Substitutions in a minibinder against thioredoxin

The target was thioredoxin, with this sequence: MESFKDVISSGQLVLVDFYATWCGPCKTMHPVLLELKQRLGEQIRILKIDVDKYQNTAAEYRIQSVPTLMLFRNGQMLWRQSGALPLNALLQQVQAHL

The starting design was an 87-residue minibinder: GPSKAVLESLEREARKFAEEYGLDFEKVKEIFLKILKEPQEVELDDYMIEGIAFDREEYVALEVTIRRLDEDNEIAHYIYLPKKPLQ

Here is the predicted structure of the unmutated complex.
């Protein structure tokens, strides 16, 4: 079983969704991530981090609002954005880093 | 009730999931079947497994997250269960 640090340090592209259960806009990301994964399959790995359960991780990345999306490869953050995204915008960002 | 195709795909995917995490196949299958009916939050071995289903026109999708109880991340699995047999 891989830790957060192990997963983002792999050679695989990793999308991280920092969310909270009280966050309405975070709920709009469910269908977006579902469709993203369906289109990209094994090219993308998705992690979800509940900022209330994992406050140390959220603090490490200075999460100030949810949702916050990040892309990682080989331990490097490639991109981050606060706020929910529609599928086409997220897909464009992910595809730019494939 | 779910179609035969959905149930067959669910069993196959539950087996893959169980193998990946070293979990009992029958227990994972039971959790996935329950997710088809309603959201689940279940502790199994050293893991917390959460799941929700999305009913779509051509498939049922499961969003299944899993984490070790002593870790701070949830790994999301998106599992697609076609409503019709594969061609």
């Amino acid at each position: 079983m891989e830790s957060f640090k192990d997963v983002i340090s792999s050679g695989q592209l990793v999308l991280v969704d920092f969310y909270a259960t009280w966050c309405g806009p975070c709920k709009t990301m469910h269908p977006v991530l579902l469709e993203l994964k369906q289109r990209l399959g094994e090219q993308i790995r998705i992690l979800k981090i509940d900022v209330d359960k994992y406050q140390n991780t959220a603090a490490e990345y200075r999460i100030q609002s949810v949702p916050t999306l990040m892309l990682f490869r080989n331990g490097q953050m490639l991109w981050r954005q606060s706020g929910a995204l529609p599928l086409n915008a997220l897909l464009q960002q992910v595809q730019a880093h494939l | 009730g779910p179609s035969k195709a959905v149930l067959e795909s669910l069993e196959r995917e539950a087996r893959k999931f169980a193998e990946e995490y070293g979990l009992d196949f029958e227990k994972v299958k039971e959790i996935f079947l329950k997710i088809l009916k309603e959201p689940q939050e279940v502790e199994l071995d050293d893991y917390m497994i959460e799941g929700i289903a999305f009913d779509r026109e051509e498939y049922v999708a499961l969003e299944v997250t899993i984490r070790r109880l002593d870790e701070d991340n949830e790994i999301a699995h998106y599992i697609y269960l076609p409503k019709k047999p594969l061609q």

All structures of target and binder were computer models, and every binding outcome was predicted from them rather than measured.

The first mutant combined p.Arg67Tyr in the binder's third strand with p.Tyr80Gln in its fourth. Predicted binding was weaker than for the starting design, which served as the reference, meaning the best design so far. One substitution traded a positive charge for an aromatic ring, and the other traded a ring for an amide. Neither design could be placed reliably on the target, so contacts could not explain the difference.

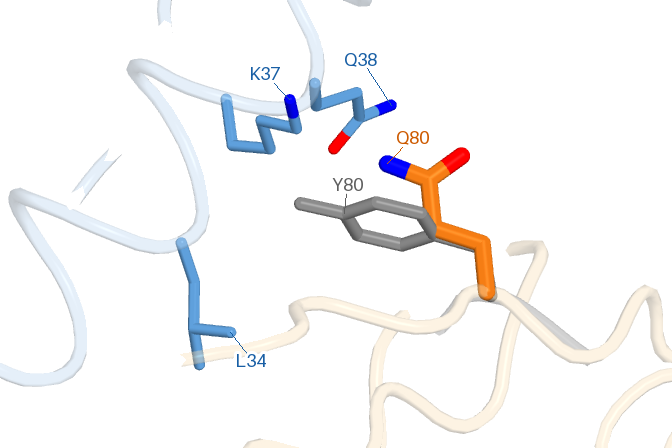
The p.Tyr80Gln site with target Leu34, Lys37 and Gln38, showing the old side chain in gray, the new one in orange and target residues in blue. Only one of the repeated predictions is pictured each time, with dashes for its possible hydrogen bonds; a bond that most other predictions lack is treated as absent in the text.

In the same two strands, p.Arg68Met and p.Tyr78Ile were together predicted to impair binding. Both introduced nonpolar side chains, at the cost of a charge and an aromatic ring, respectively. The binder's position remained uncertain, and the loss could not be assigned to either substitution.

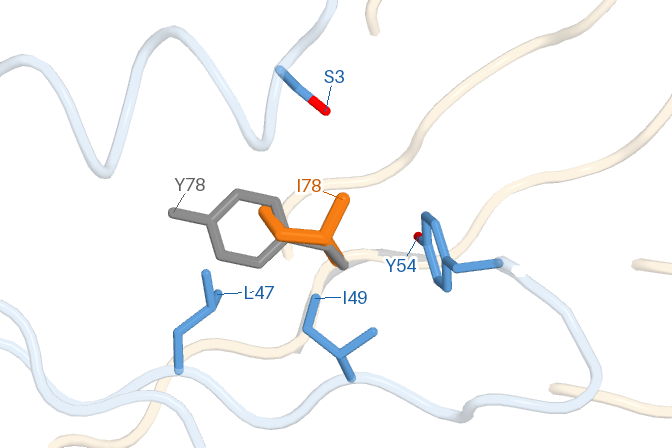
The p.Tyr78Ile site with target Ser3, Leu47, Ile49 and Tyr54, with the old binder superimposed on the new pose.

Pairing p.Tyr59Glu with p.Glu63Arg, both in the third strand, gave weaker predicted binding than the reference. This added a negative charge at one position and reversed one nearby, but the model offered no dependable interface in which to judge either change.

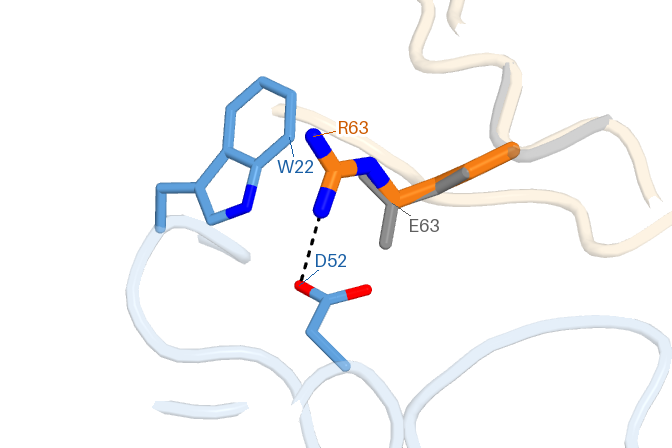
The p.Glu63Arg site with target Trp22 and Asp52, with the old binder overlaid on the new pose.

On its own, p.Glu63Ala was predicted to be damaging. Alanine cut the side chain back to a methyl group, removing its carboxylate. The docking was again unresolved, so the result only suggested that glutamate contributed something, whether to the interface or to the binder's own fold.

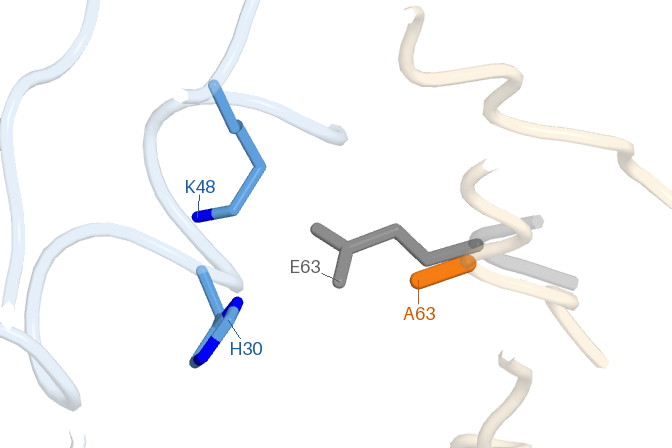
The p.Glu63Ala site with target His30 and Lys48.

At the same position, p.Glu63Lys was predicted to impair binding. Lysine kept a long, polar side chain but carried the opposite charge. Taken with the alanine result, this pointed to a preference for the acidic group, although there were no trustworthy contacts to confirm it.

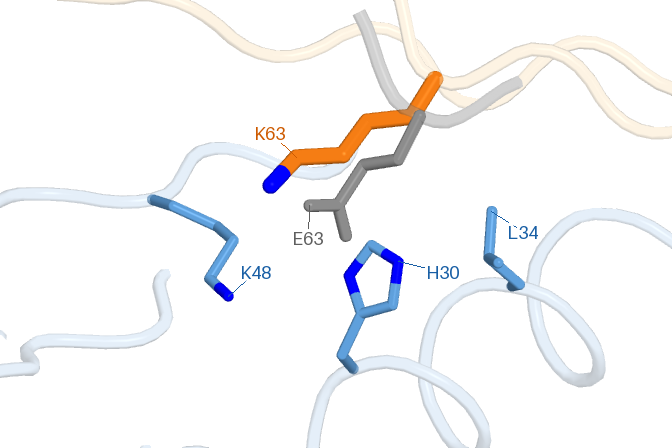
The p.Glu63Lys site with target His30, Leu34 and Lys48.

With p.Arg56Val, in the binder loop between the second and third strands, predicted binding was weaker. A long, flexible, positively charged side chain became a short, branched, nonpolar one. How this mutant met the target was unclear, leaving the cause open.

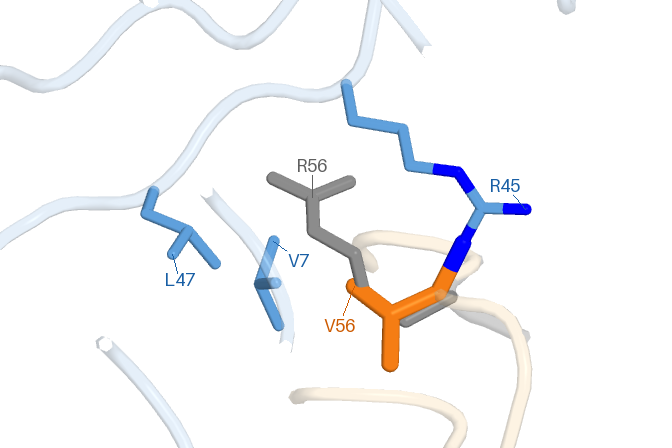
The p.Arg56Val site with target Val7, Arg45 and Leu47, with the old binder aligned to the new pose.

The combination of p.Glu63Ser in the third strand and p.Glu74Ser in the fourth was predicted to be damaging. Two carboxylates gave way to small hydroxyl groups, and the complex stayed poorly defined. The result fitted the earlier losses at binder position 63, but did not separate that position's effect from that of position 74.

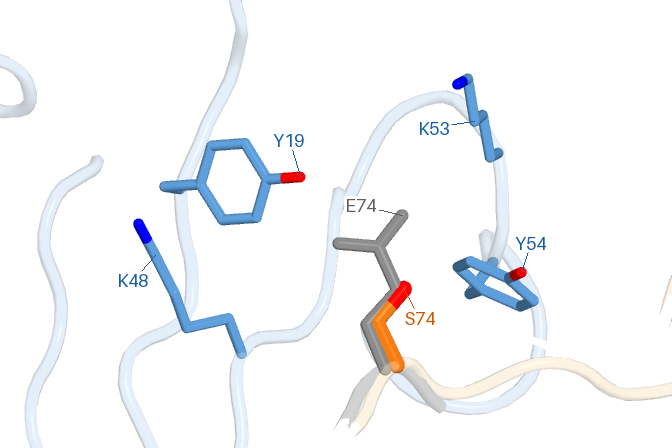
The p.Glu74Ser site with target Tyr19, Lys48, Lys53 and Tyr54.

The loop substitution p.Arg56Leu was predicted to impair binding. Leucine and valine differ in size and branching, so their shared outcome suggested that losing arginine's charge or reach mattered more than the shape of its replacement. No reliable contacts were available to test this, and the starting design remained the reference.

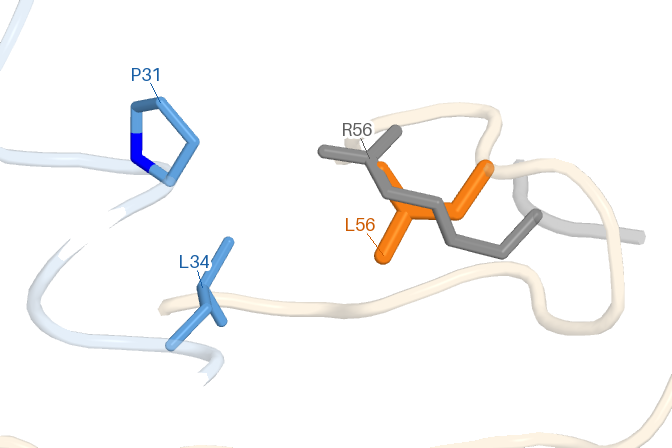
The p.Arg56Leu site with target Pro31 and Leu34.

The next mutant carried p.Tyr59Asp in the third strand and p.Asn73Gly in the loop before the fourth. Predicted binding was far stronger, and both substitutions were carried into a new reference. The binder now had a well-defined position, yet its Asp59 only grazed target Gln38, and its Gly73 made just marginal contact with target Lys48, Ile49 and Tyr54. Such light contacts did not account for so large a gain. Glycine may have let the loop turn so that the fourth strand could meet the target, or removing the bulky tyrosine may have eased the approach. Neither substitution was tested alone.

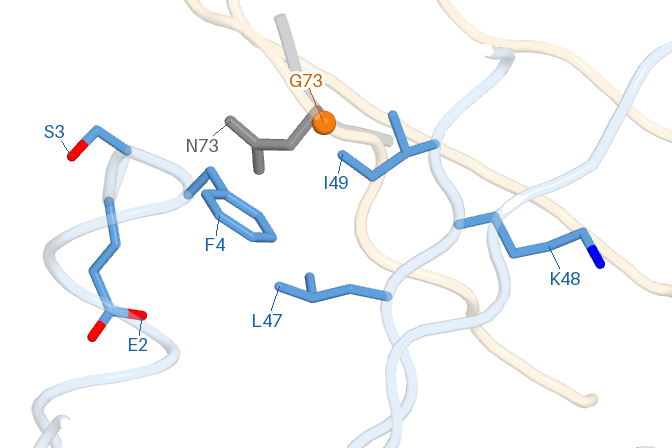
The p.Asn73Gly site with target Glu2, Ser3, Phe4, Leu47, Lys48 and Ile49.

Against this reference, p.Tyr78Phe in the fourth strand was predicted to be damaging. Both rings rested against target Leu33, Leu34, Lys37 and Ile46, and the mutant even gained a salt bridge between binder Glu63 and target Lys48. The contacts therefore did not explain the loss. The tyrosine hydroxyl may have suited the polar edge of this largely hydrophobic patch, and binder Tyr78 was retained.

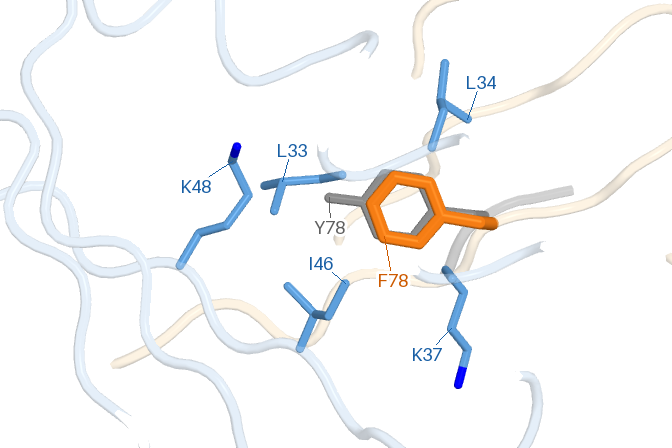
The p.Tyr78Phe site with target Leu33, Leu34, Lys37, Ile46 and Lys48.

The opposite exchange in the second strand, p.Phe54Tyr, gave weaker predicted binding. Phenylalanine lay against target His30 and Leu34, and tyrosine kept those contacts while adding a hydrogen bond to His30. A polar group must shed water to enter an interface, and the new bond may not have repaid that cost. The reference kept its phenylalanine.

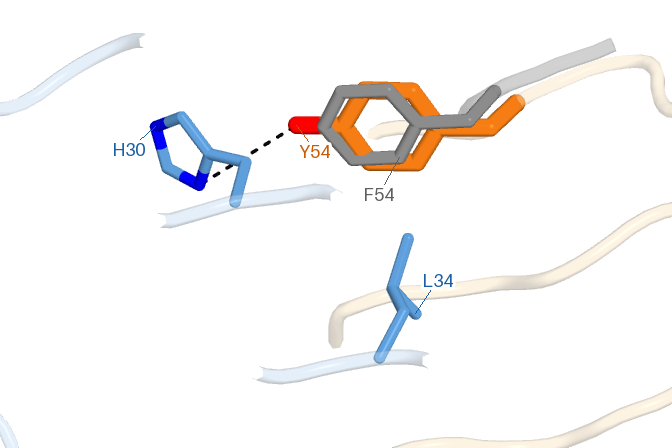
The p.Phe54Tyr site with target His30 and Leu34.

Nearby in that strand, p.Ile52Met was predicted to improve binding. Isoleucine had scarcely reached target His30, whereas methionine settled against it, probably because its longer, unbranched side chain could extend to the ring. Elsewhere, binder Glu74 gained contact with target Lys48. This mutant became the reference.

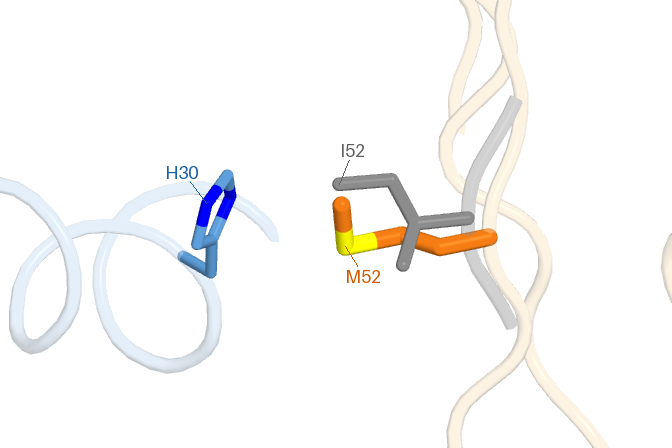
The p.Ile52Met site with target His30.

With p.Ala76Trp in the fourth strand, predicted binding was far weaker. Binder Ala76 had formed a backbone-to-backbone hydrogen bond with target Ile46 while fitting against Ile46 and Lys48. With tryptophan there, the binder could no longer be placed with confidence. Backbone pairing requires two strands to lie close together, and the large indole ring most likely held them apart. Alanine was kept.

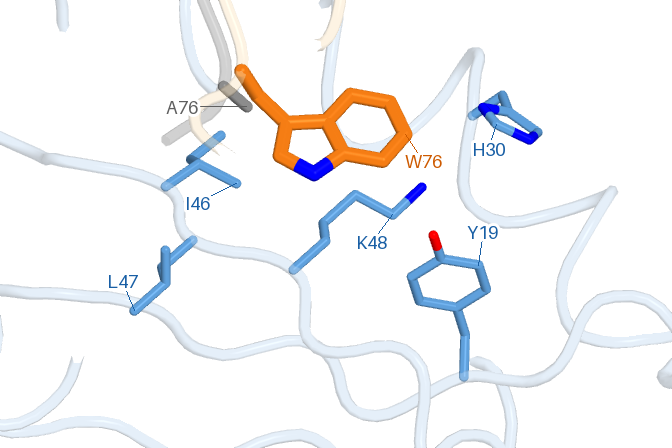
The p.Ala76Trp site with target Tyr19, His30, Ile46, Leu47 and Lys48.

In the third strand, p.Arg67Gly was predicted to be advantageous. Arginine had leaned on target Tyr54 and hydrogen-bonded to it, but had also held a positive charge close to target Lys53. Glycine merely brushed target Met1. Around it, binder Thr65 gained contact with target Lys48, and binder Glu74 exchanged a hydrogen bond to target Tyr19 for packing and a hydrogen bond with target Tyr54. Binder Asp72 lost its contact with target Tyr54 and a hydrogen bond to target Thr57. Relief of charge repulsion was a plausible reason for the gain, though the rearrangement could also have contributed. Gly67 was carried forward in the reference.

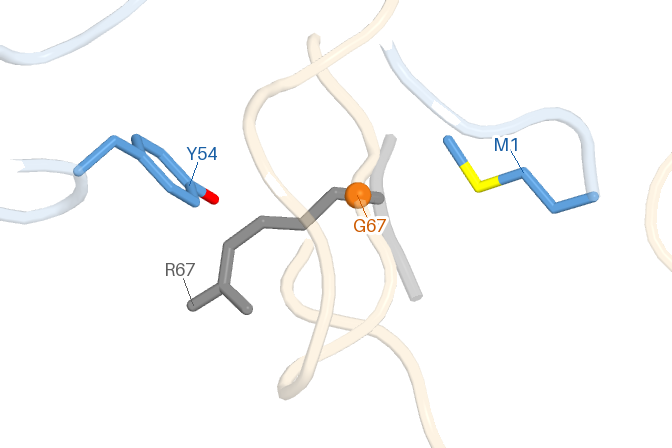
The p.Arg67Gly site with target Met1 and Tyr54.

The fourth-strand substitution p.Ile75Trp was predicted to impair binding. Isoleucine had nestled against target Met1 and Leu47, while tryptophan touched target Val7, Arg45, Ile46 and Leu47. Binder Asp72 regained its interactions with target Tyr54 and Thr57. However, binder Tyr21 and Thr65 lost contact with target Met1 and Lys48, respectively, and binder Glu74 lost its hydrogen bond to target Tyr54. The larger ring seemed to gain local contact at the expense of the wider fit, and it was not kept.

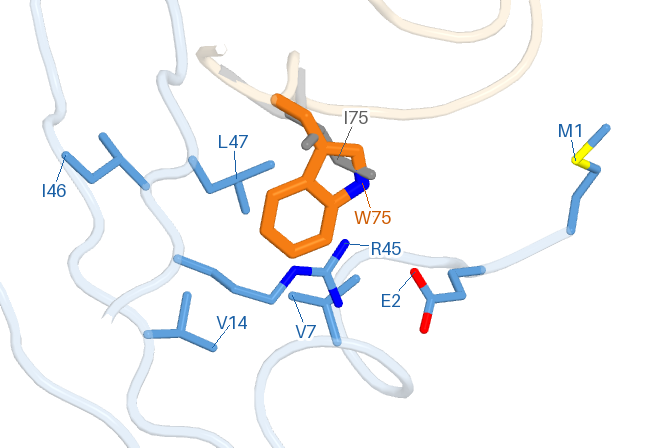
The p.Ile75Trp site with target Met1, Glu2, Val7, Val14, Arg45, Ile46 and Leu47.

In the loop before the fourth strand, p.Glu71Gly gave stronger predicted binding. Glutamate had rested on target Ser3, whereas glycine only skimmed target Tyr54. The neighboring binder Asp72 gained a hydrogen bond to the backbone of target Phe4, suggesting that a more flexible loop positioned it better. This mutant replaced the reference.

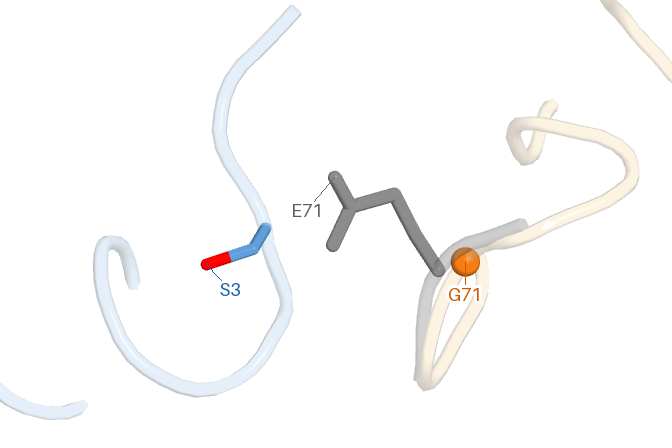
The p.Glu71Gly site with target Ser3.

The best design overall carried p.Ile52Met, p.Tyr59Asp, p.Arg67Gly, p.Glu71Gly and p.Asn73Gly. Its interface was modeled with confidence, and its predicted binding was far stronger than that of the starting design.

Its sequence was: GPSKAVLESLEREARKFAEEYGLDFEKVKEIFLKILKEPQEVELDDYMIEGMAFDREEDVALEVTIGRLDGDGEIAHYIYLPKKPLQ

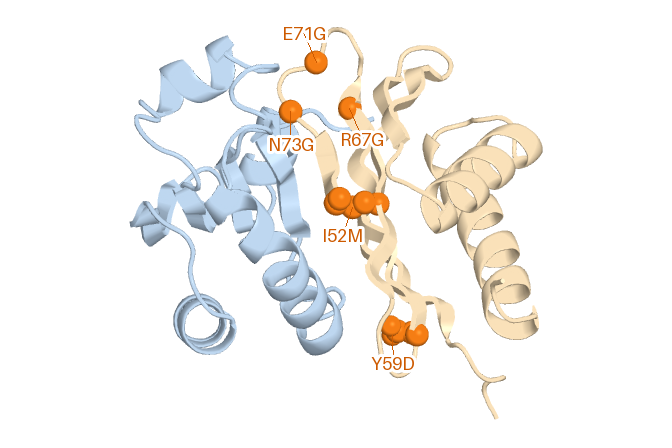
The whole complex, with thioredoxin in pale blue, the binder in pale orange and the side chains that differ from the start as orange spheres.

Against thioredoxin, the predictions favored a binder strand paired closely with a target strand, with the backbones of binder Glu74 and Ala76 bonded to target Lys48 and Ile46, respectively. That pairing went best with a small residue at binder position 76 and a moderately sized aliphatic one at 75. Beside it, the target helix around His30 and Leu34 suited aromatic and nonpolar binder side chains: methionine over isoleucine at 52, phenylalanine over tyrosine at 54, and tyrosine over phenylalanine at 78. Binder Ala61 and Tyr80 also covered target Leu34.

The predictions also favored complementary charges. In the best model, binder Glu63 formed a salt bridge with target Lys48, binder Arg56 with target Glu35, and binder Glu41 and Glu50 with target Lys53. The first two pairs may explain why every mutant altering binder position 63 or 56 fared worse, although those were tested before the interface was well defined. Glycine was favored at binder positions 67 and 71, and at 73 in combination with Asp59. The changes to avoid, as predicted, were tryptophan at binder position 75 or 76, removal of the native charge at 56 or 63, and probably any positive charge close to target Lys53.